Mutating a nanobody against DinB

The target was the damage-inducible protein DinB from Cafeteria roenbergensis, possibly a single domain of it: MRAHLIRMSQYHRWAGLRTFDAVAALPAPEAAAGLPFHSVQGTLFHLVLADALWLGRIAGAGAVPEVVPLSLEEAASLWQAERPEIWTEKAPGLDAMREMHDALCTAWDGLLDASTEDSLAAPFRYRNTRGDALEKVLGPVLAHVFNHGTHHRGQVSAALTAAGLPYPVLDLLYFMDAAA

The starting nanobody, numbered sequentially along the chain rather than by an antibody scheme: QVQLVESGGGVVQTGDSLMLSCTVSGHTFSVLSLGWFRQTPRKQREFVAAINADGSITIYGNSVKGRFTVSRDNAKNMVYLRMNSLKPEDTAVYFCAVLAIGRTDYARREDYDYWGQGTQVTVSS

Co-folded model of the target and the binder:
């Protein structure tokens, strides 16, 4: 499990950076795009904040890089809002979010470097954004974080195509070949 | 992967102060929670103190509360244990350890994945 999660963390960084680079060609990343988080910009902000929340749950609030400008409480409040437009309204610029993504991935690398097969197989307790107490196995939670990134990058790729722009090649096997 | 090296142990007298240091190797330090444990011959490792990644949570064993202070310097990759009002009962090998990721039971030694080699503290009467 550990070796696979390390690979997926490295892919998560690579795929995210390629996505931010492709999105730079959009003239209006804040425009409504028919996405659950309103826009391309809002979707990317959702990804960044979801990473920050999960990192804070797993390693504590102090593990979240300082470049992320929101507290975990402030980040969680966006999930409590009933308006998708809030994700666009609160989003920082694309360059700032790219920096946040890269810093979060460095923290993921550090966390996974400290992990063991035993720690990944063990129970993990946290509270969701509604305050419910939950228990999961830690390894699958990390797999969810990286899968969540892949899910929303698919939405962003579709939005790029709808705007008449090329989408980035994000195939996992392509990453594995480029990393070799 | 993670390596820990304790230093600062030695022989002191009852009532003295001593500061232990632990250097944690690598760029992972800022995401780690760390603990101090101590061991005497024929006993299990006893929890002494712990500190979370940003230092906002510190926890102490009952026998050291009010006398010992744990702190960290993330810029130097170091965690410290300041020991005041030392007693002969504080004589032990002191270990720095890393709490397993995702754990919050700071006093449970079974939840620590990486351990230093230890440093001897001897408190004479």
């Amino acid at each position: 499990m550990r070796a696979h999660l390390i690979r997926m963390s490295q892919y998560h960084r690579w795929a995210g950076l390629r996505t931010f680079d492709a999105v730079a060609a959009l003239p209006a990343p804040e425009a409504a795009a028919g996405l659950p988080f309103h826009s391309v910009q809002g979707t990317l902000f959702h990804l960044v904040l979801a990473d920050a929340l999960w990192l804070g749950r797993i390693a504590g609030a102090g593990a979240v890089p300082e470049v992320v400008p929101l507290s975990l409480e402030e980040a969680a409040s966006l999930w409590q809002a009933e308006r998708p437009e809030i994700w666009t309204e609160k989003a920082p610029g694309l360059d700032a979010m790219r920096e946040m993504h890269d810093a979060l991935c460095t923290a993921w690398d550090g966390l996974l470097d400290a992990s063991t097969e035993d720690s990944l197989a063990a129970p993990f307790r946290y509270r969701n954004t509604r305050g419910d107490a939950l228990e999961k196995v830690l390894g699958p939670v990390l797999a969810h974080v990286f899968n969540h990134g892949t899910h929303h990058r698919g939405q962003v790729s579709a939005a790029l195509t709808a705007a008449g722009l090329p989408y980035p090649v994000l195939d996992l096997l392509y990453f594995m070949d480029a990393a070799a | 992967q993670v390596q820990l090296v304790e230093s600062g142990g030695g022989v002191v007298q009852t009532g003295d102060s001593l500061m232990l240091s632990c250097t944690v190797s690598g760029h992972t330090f800022s995401v780690l929670s760390l603990g101090w444990f101590r061991q005497t011959p024929r006993k299990q490792r006893e929890f002494v103190a712990a500190i979370n990644a940003d230092g906002s949570i510190t926890i102490y064993g009952n026998s050291v509360k009010g006398r010992f202070t744990v702190s960290r310097d993330n810029a130097k990759n170091m965690v410290y244990l300041r020991m005041n009002s030392l007693k002969p009962e504080d004589t032990a090998v002191y270990f720095c350890a890393v709490l397993a990721i995702g754990r919050t039971d700071y006093a449970r030694r079974e939840d620590y994945d990486y351990w230093g080699q230890g440093t001897q503290v001897t408190v004479s009467s």

All structures and binding effects here were computed, and experiments might show something different.

1. We begin with p.Asp54Ser/p.Ile101His/p.Arg103Phe. In the binder's CDR2, Asp54 lay against target Gly62; in CDR3, Ile101 contacted target Leu111, Ser115 and Leu138, while Arg103 grazed target Ala122 and Pro123. The incumbent, our starting design, was predicted to be by far the better binder. The mutant could not be placed reliably. A polar histidine may have suited the leucines poorly, but any of the three mutations could have been responsible.

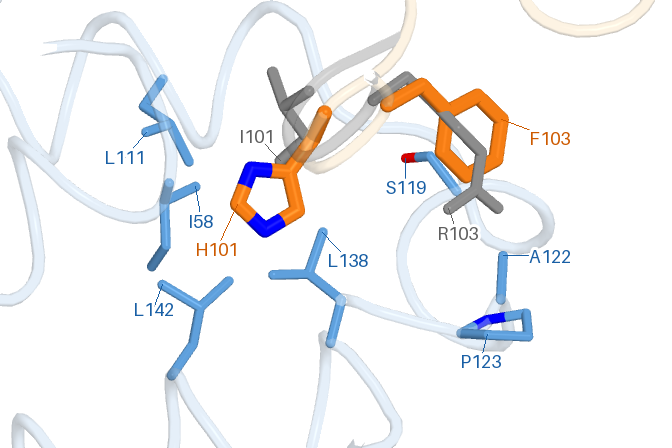
Binder p.Ile101His/p.Arg103Phe overlaid on the earlier pose near target Leu111, Pro123 and Leu138, with old side chains gray, new ones orange and target residues blue. These views use one predicted model apiece and draw its polar contacts as dashes; a bond that most other predictions lack is treated as absent in the text.

2. Next came p.Thr28Leu/p.Leu32Phe/p.Tyr114His. In CDR1, Thr28 rested on target Gly110 and Asp113, and Leu32 brushed target Ala114. CDR3's Tyr114 leaned on that alanine and hydrogen-bonded to its backbone. Relative to the incumbent, the modelled interaction was neither appreciably stronger nor weaker, and the mutations were not kept. Leu28 only skimmed target Gly110, Phe32 settled against target Gly110 and Ala114, and His114 retained the hydrogen bond without the packing. Binder Ala53 reached target Ala63, while binder Asp113 slipped off target Thr116. Gains and losses may have cancelled.

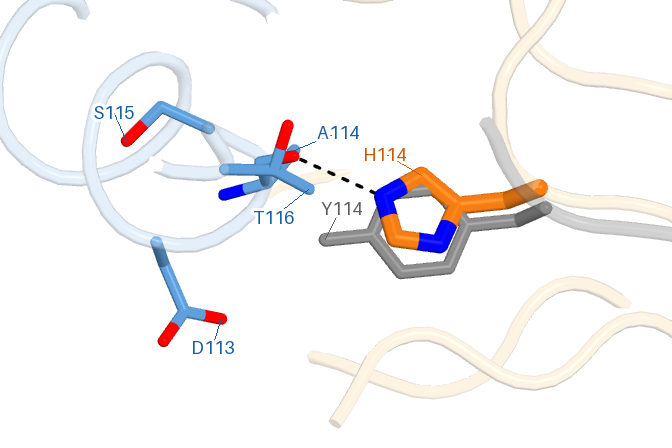
Binder p.Tyr114His beside target Asp113, Ala114, Ser115 and Thr116.

3. The mutation p.Arg103Tyr was made alone, replacing the CDR3 arginine that lightly touched target Ala122 and Pro123. It seemed to hurt predicted binding badly. No dependable binding mode emerged, which such faint contacts do not explain. Perhaps the loop needed a flexible, charged residue facing solvent.

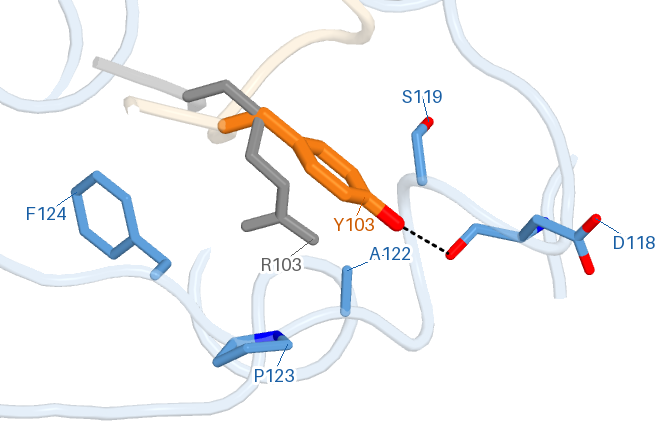
Binder p.Arg103Tyr near target Ser119, Ala122 and Pro123.

4. With p.Thr28Ser, a methyl group was removed from the CDR1 residue lying on target Gly110 and Asp113. The predicted outcome against the incumbent was a gain, and this mutant took its place. Ser28 stayed on target Gly110 and hydrogen-bonded to its backbone, and binder Ala53 met target Ala63. Glycine leaves a helix's backbone exposed, and the smaller serine probably approached it more easily.

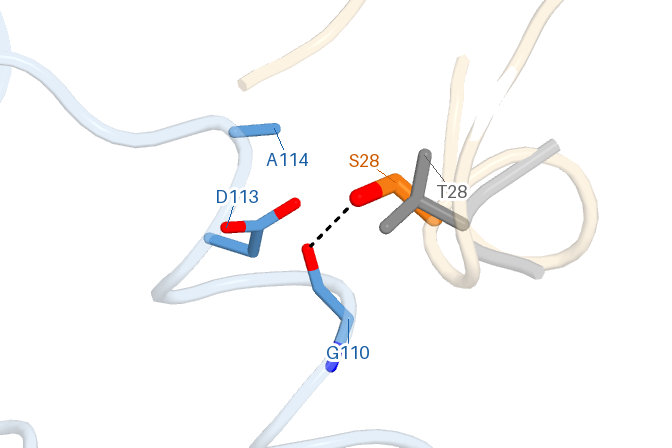
Binder p.Thr28Ser with target Gly110, Asp113 and Ala114.

5. In CDR3, p.Gly102Glu replaced a glycine whose backbone hydrogen-bonded to the backbone of target Ile58. The incumbent was expected to remain much the better binder. The mutant had no trustworthy position on the target. Such close approach between main chains probably left little room for a side chain, and glycine may also have allowed a bend that other residues resist.

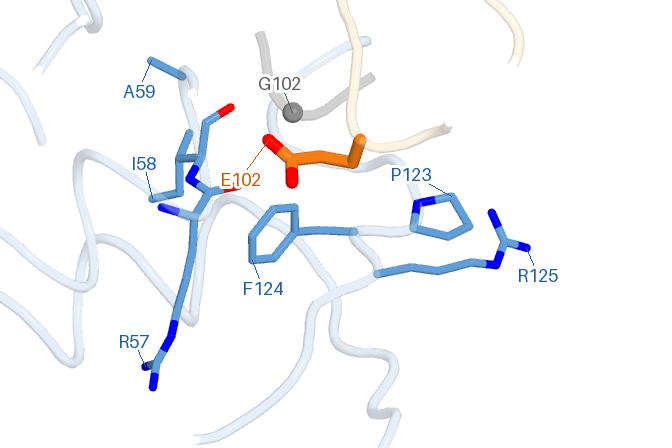
Binder p.Gly102Glu overlaid on the earlier pose near target Arg57, Ile58 and Phe124.

6. The mutant p.Gly102Ala/p.Arg103Tyr/p.Asp113Pro altered CDR3 throughout. Gly102 made the backbone bond to target Ile58, Arg103 grazed target Ala122 and Pro123, and binder Asp113 brushed target Ala114, Thr116 and Ser119. The predicted interaction was far weaker than the incumbent's. Ala102 lost the bond and merely skimmed target Ile58, Phe124 and Leu138; Tyr103 lay on target Ser119, and Pro113 on target Thr116. Binder Ser28 left target Gly110, binder Val2 moved from target Ala114 to Asp113, and binder His27 engaged target Asp109 and Asp113. The new contacts apparently could not replace the lost backbone bonds, although Tyr103 had already been damaging alone.

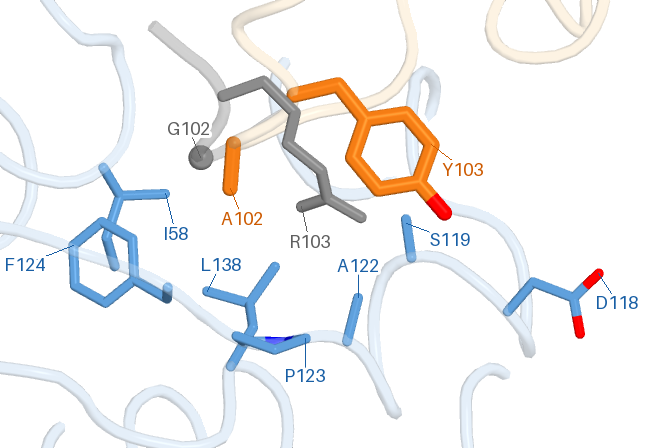
Binder p.Gly102Ala/p.Arg103Tyr near target Ile58, Ser119, Phe124 and Leu138.

7. Then came p.Ser28Asp/p.Ala53Gly/p.Tyr114Phe. Ser28 and Tyr114 hydrogen-bonded to the backbones of target Gly110 and Ala114, respectively, and CDR2's Ala53 touched target Ala63. The change seemed to hurt modelled binding severely, leaving no credible complex. Aspartate would have brought negative charge near target Asp109 and Asp113, glycine removed a methyl group, and phenylalanine lacked the hydroxyl. Each was a plausible cause, and none was tested separately.

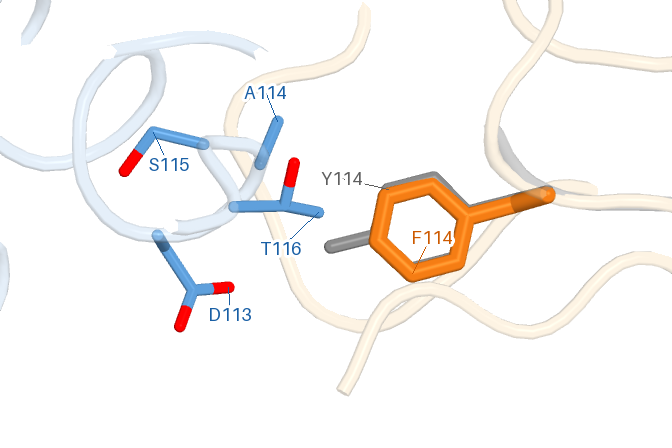
Binder p.Tyr114Phe overlaid on the earlier pose beside target Ala114, Ser115 and Thr116.

8. In CDR1, p.Val31Thr exchanged a methyl for a hydroxyl on a residue nestled among target Ala63, Ala107 and Leu111. Compared with the incumbent, the computed binding outcome was a loss. Thr31 kept the latter two neighbours but lost target Ala63, and binder Ser28 lost its hydrogen bond. Binder Tyr114 gained a bond to the backbone of target Ser115 and contact with target Thr116. The nonpolar patch probably offered a hydroxyl little in return for shedding water.

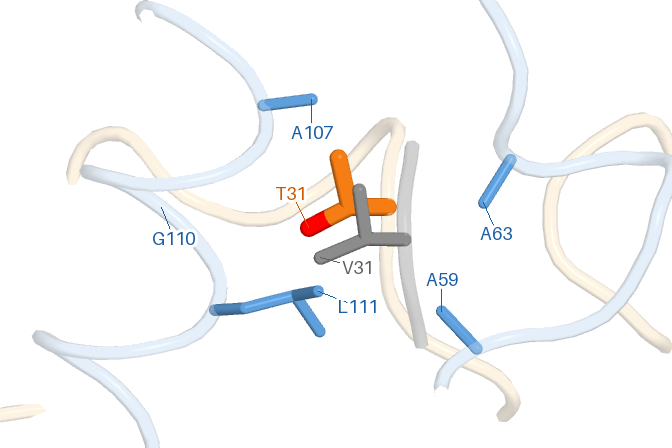
Binder p.Val31Thr among target Ala63, Ala107 and Leu111.

9. At the same position, p.Val31Trp put a large aromatic ring where valine met target Ala63, Ala107 and Leu111. The incumbent was predicted to stay the better binder. Trp31 kept those contacts and reached target Leu55 and Val67, but binder Ala53 left target Ala63, and binder Gly102 lost its bond to target Ile58. The ring may have propped the neighbouring loops away. Taken with threonine, this suggested a site for something both compact and nonpolar.

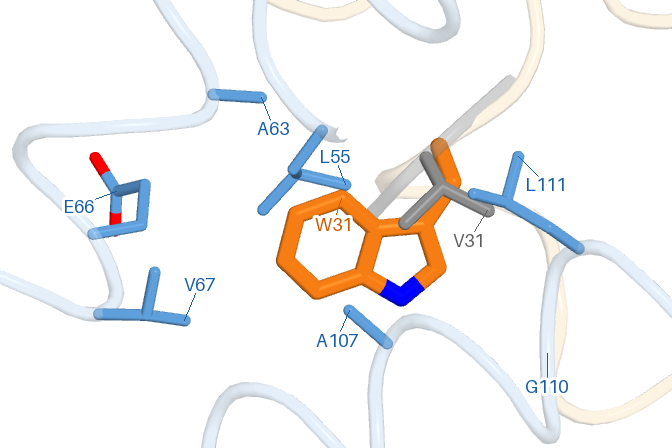
Binder p.Val31Trp with target Leu55, Ala63, Val67, Ala107 and Leu111.

10. We turn to p.Asp54Asn/p.Ile101Phe/p.Asp113Asn. Asp54 lay on target Gly62, Ile101 contacted target Leu111, Ser115 and Leu138, and binder Asp113 brushed target Ala114, Thr116 and Ser119. The modelled interaction was stronger than the incumbent's, so all three mutations were carried forward. Asn54 stayed on target Gly62, Asn113 had no lasting contact, and Phe101 spanned target Ile58, Ala59, Leu111 and Ala114. Binder His27 gained a hydrogen bond to target Asp113, and binder Ser28 one to the backbone of target Ala114. The ring plausibly filled the hydrophobic space between helices, but removing negative charge near an acidic surface could also have helped.

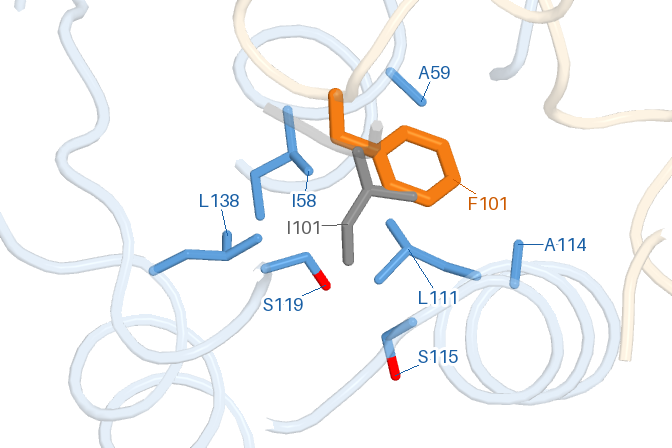
Binder p.Ile101Phe among target Ile58, Ala59, Leu111 and Ala114.

11. The mutant p.Ser28Ile/p.Phe101Ile/p.Arg103Gly replaced the serine bonded to the backbones of target Gly110 and Ala114, the ring between target Ile58 and Leu111, and an arginine that by then had no steady partner. The change seemed to hurt predicted binding greatly, and no convincing placement was found. Ile101 had been workable earlier, so suspicion fell more on branched bulk at binder position 28 or a loosened CDR3, though neither was isolated.

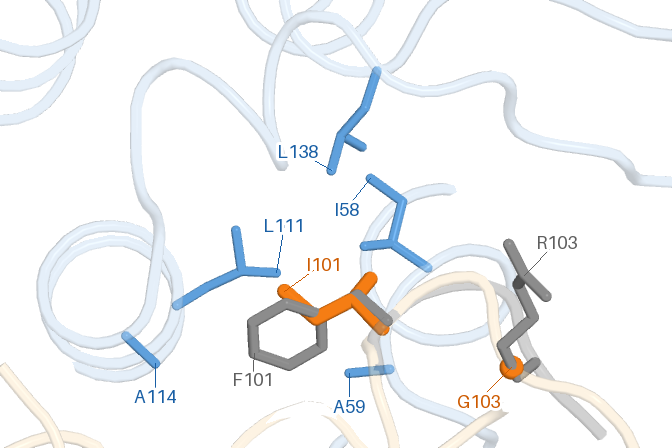
Binder p.Phe101Ile/p.Arg103Gly overlaid on the earlier pose, with target Ile58, Ala59, Leu111 and Ala114.

12. Around CDR1 came p.His27Lys/p.Ser30Pro/p.Ser33Arg. His27 made a hydrogen bond involving backbone with target Asp113, while Ser30 and Ser33 just grazed target Ala63 and Ala59, respectively. The predicted outcome was a gain, and this mutant became the incumbent. Lys27 lay against target Asp109 and Asp113, Pro30 still only brushed target Ala63, and Arg33 rested on target Ala59 and hydrogen-bonded to its backbone. Binder Ser28 lost its hydrogen bonds, and binder Arg103 came near the similarly charged target Arg125. Charge complementarity, the new bond or a proline-stiffened loop may have outweighed those costs.

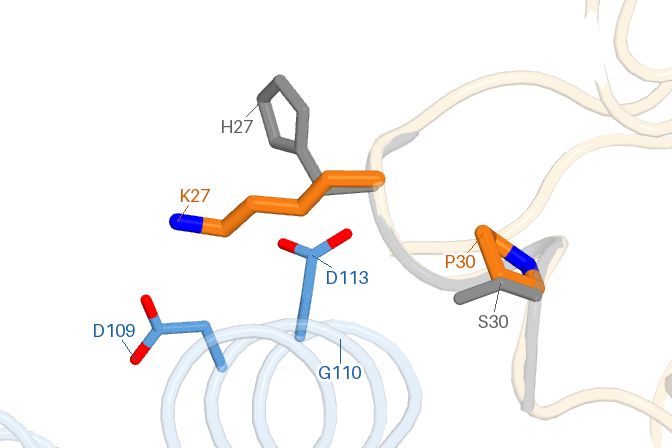
Binder p.His27Lys/p.Ser30Pro with target Asp109, Gly110 and Asp113.

13. In p.Arg33Met/p.Asn54Arg/p.Tyr114Asn, the binder residues replaced were the arginine bonded to target Ala59, the asparagine on target Gly62, and the tyrosine bonded to target Ala114. The incumbent was computed to be the far better binder. The mutant's position remained unresolved. Methionine could not donate arginine's side-chain hydrogen bond, the incoming arginine may have crowded target Gly62, and asparagine lacked tyrosine's reach, but these effects could not be separated.

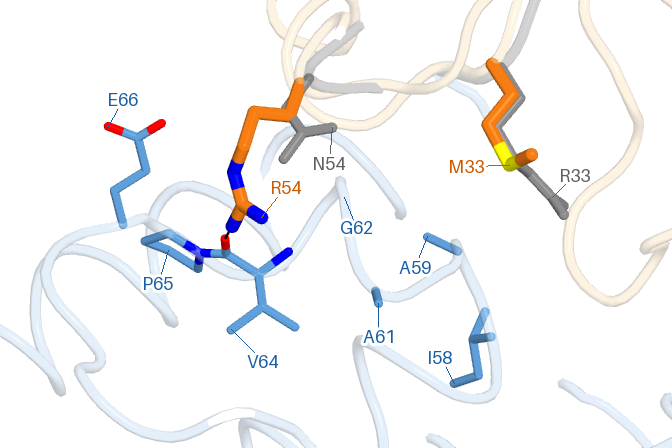
Binder p.Arg33Met/p.Asn54Arg near target Ile58, Ala59 and Gly62.

14. The mutant p.Val31Ile/p.Asn52Tyr/p.Gly102Arg enlarged a residue in each CDR. Val31 sat among target Ala63, Ala107 and Leu111, Asn52 skimmed target Gly62, and Gly102 bonded to target Ile58. The expected interaction was much weaker than the incumbent's, with no reliable docking arrangement. Arg102 was the likeliest cause, given the earlier results with glutamate and alanine, although the other mutations may have added crowding.

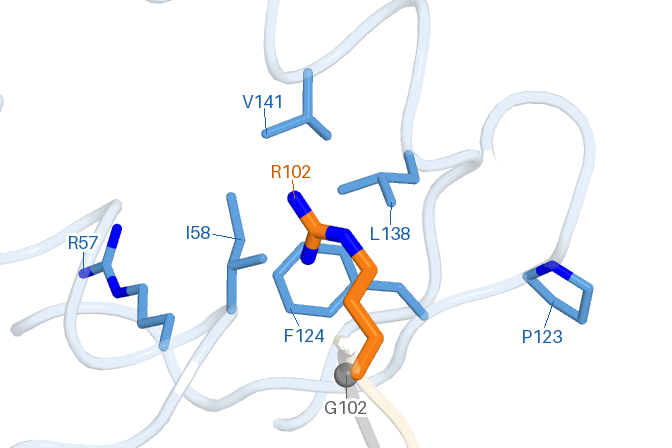
Binder p.Gly102Arg overlaid on the earlier pose near target Ile58, Phe124 and Leu138.

15. With p.Arg33Leu, a branched hydrocarbon replaced the arginine that lay on target Ala59 and hydrogen-bonded to its backbone. The change seemed to hurt predicted binding heavily. Leu33 scarcely reached that alanine, the bond vanished, and the nanobody shifted on the target. Since serine had been tolerated and the methionine mutant had fared badly, this position probably preferred a polar side chain.

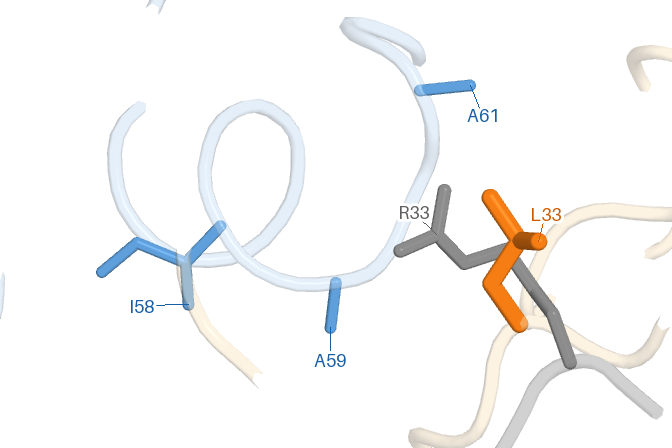
Binder p.Arg33Leu beside target Ile58, Ala59 and Ala61.

The best design overall was mutant 12, carrying p.His27Lys/p.Thr28Ser/p.Ser30Pro/p.Ser33Arg/p.Asp54Asn/p.Ile101Phe/p.Asp113Asn. It was predicted to bind far better than the starting nanobody, through a confidently modelled interface.

Its sequence was: QVQLVESGGGVVQTGDSLMLSCTVSGKSFPVLRLGWFRQTPRKQREFVAAINANGSITIYGNSVKGRFTVSRDNAKNMVYLRMNSLKPEDTAVYFCAVLAFGRTDYARREDYNYWGQGTQVTVSS

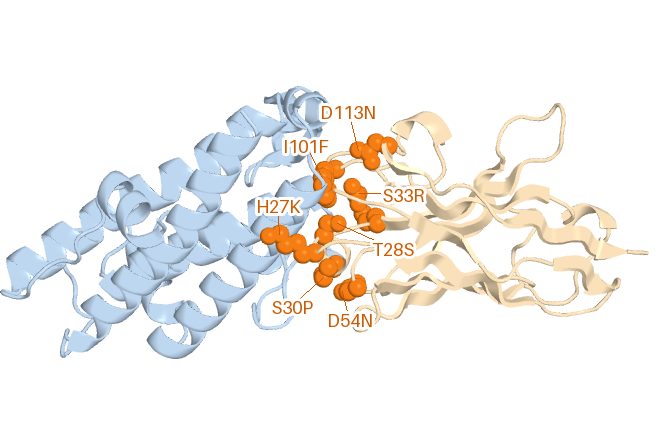
The whole final complex, with the target pale blue, the binder pale orange and side chains that differ from the start as orange spheres.

So what did this target want? The predictions favored a close fit against its helices, with compact, nonpolar Val31 on target Ala63, Ala107 and Leu111, small Ser28 over target Gly110, and Gly102 bonded to the backbone of target Ile58. They favored a polar residue at binder position 33, where arginine reached the backbone of target Ala59. Hydrophobic Phe101 between target Ile58 and Leu111, positive Lys27 beside target Asp109 and Asp113, and neutral Asn54 on target Gly62 also belonged to the best design, though each arrived with other mutations. Binder position 114 appeared to suit a ring able to hydrogen-bond to target Ala114.

The predictions argued against a side chain at binder position 102, a hydroxyl or a large ring at 31, and a greasy residue at 33. They also favored keeping Arg103, for reasons its contacts did not reveal. Extra contacts were a poor bargain when they displaced the loops already lying close to the target's backbone.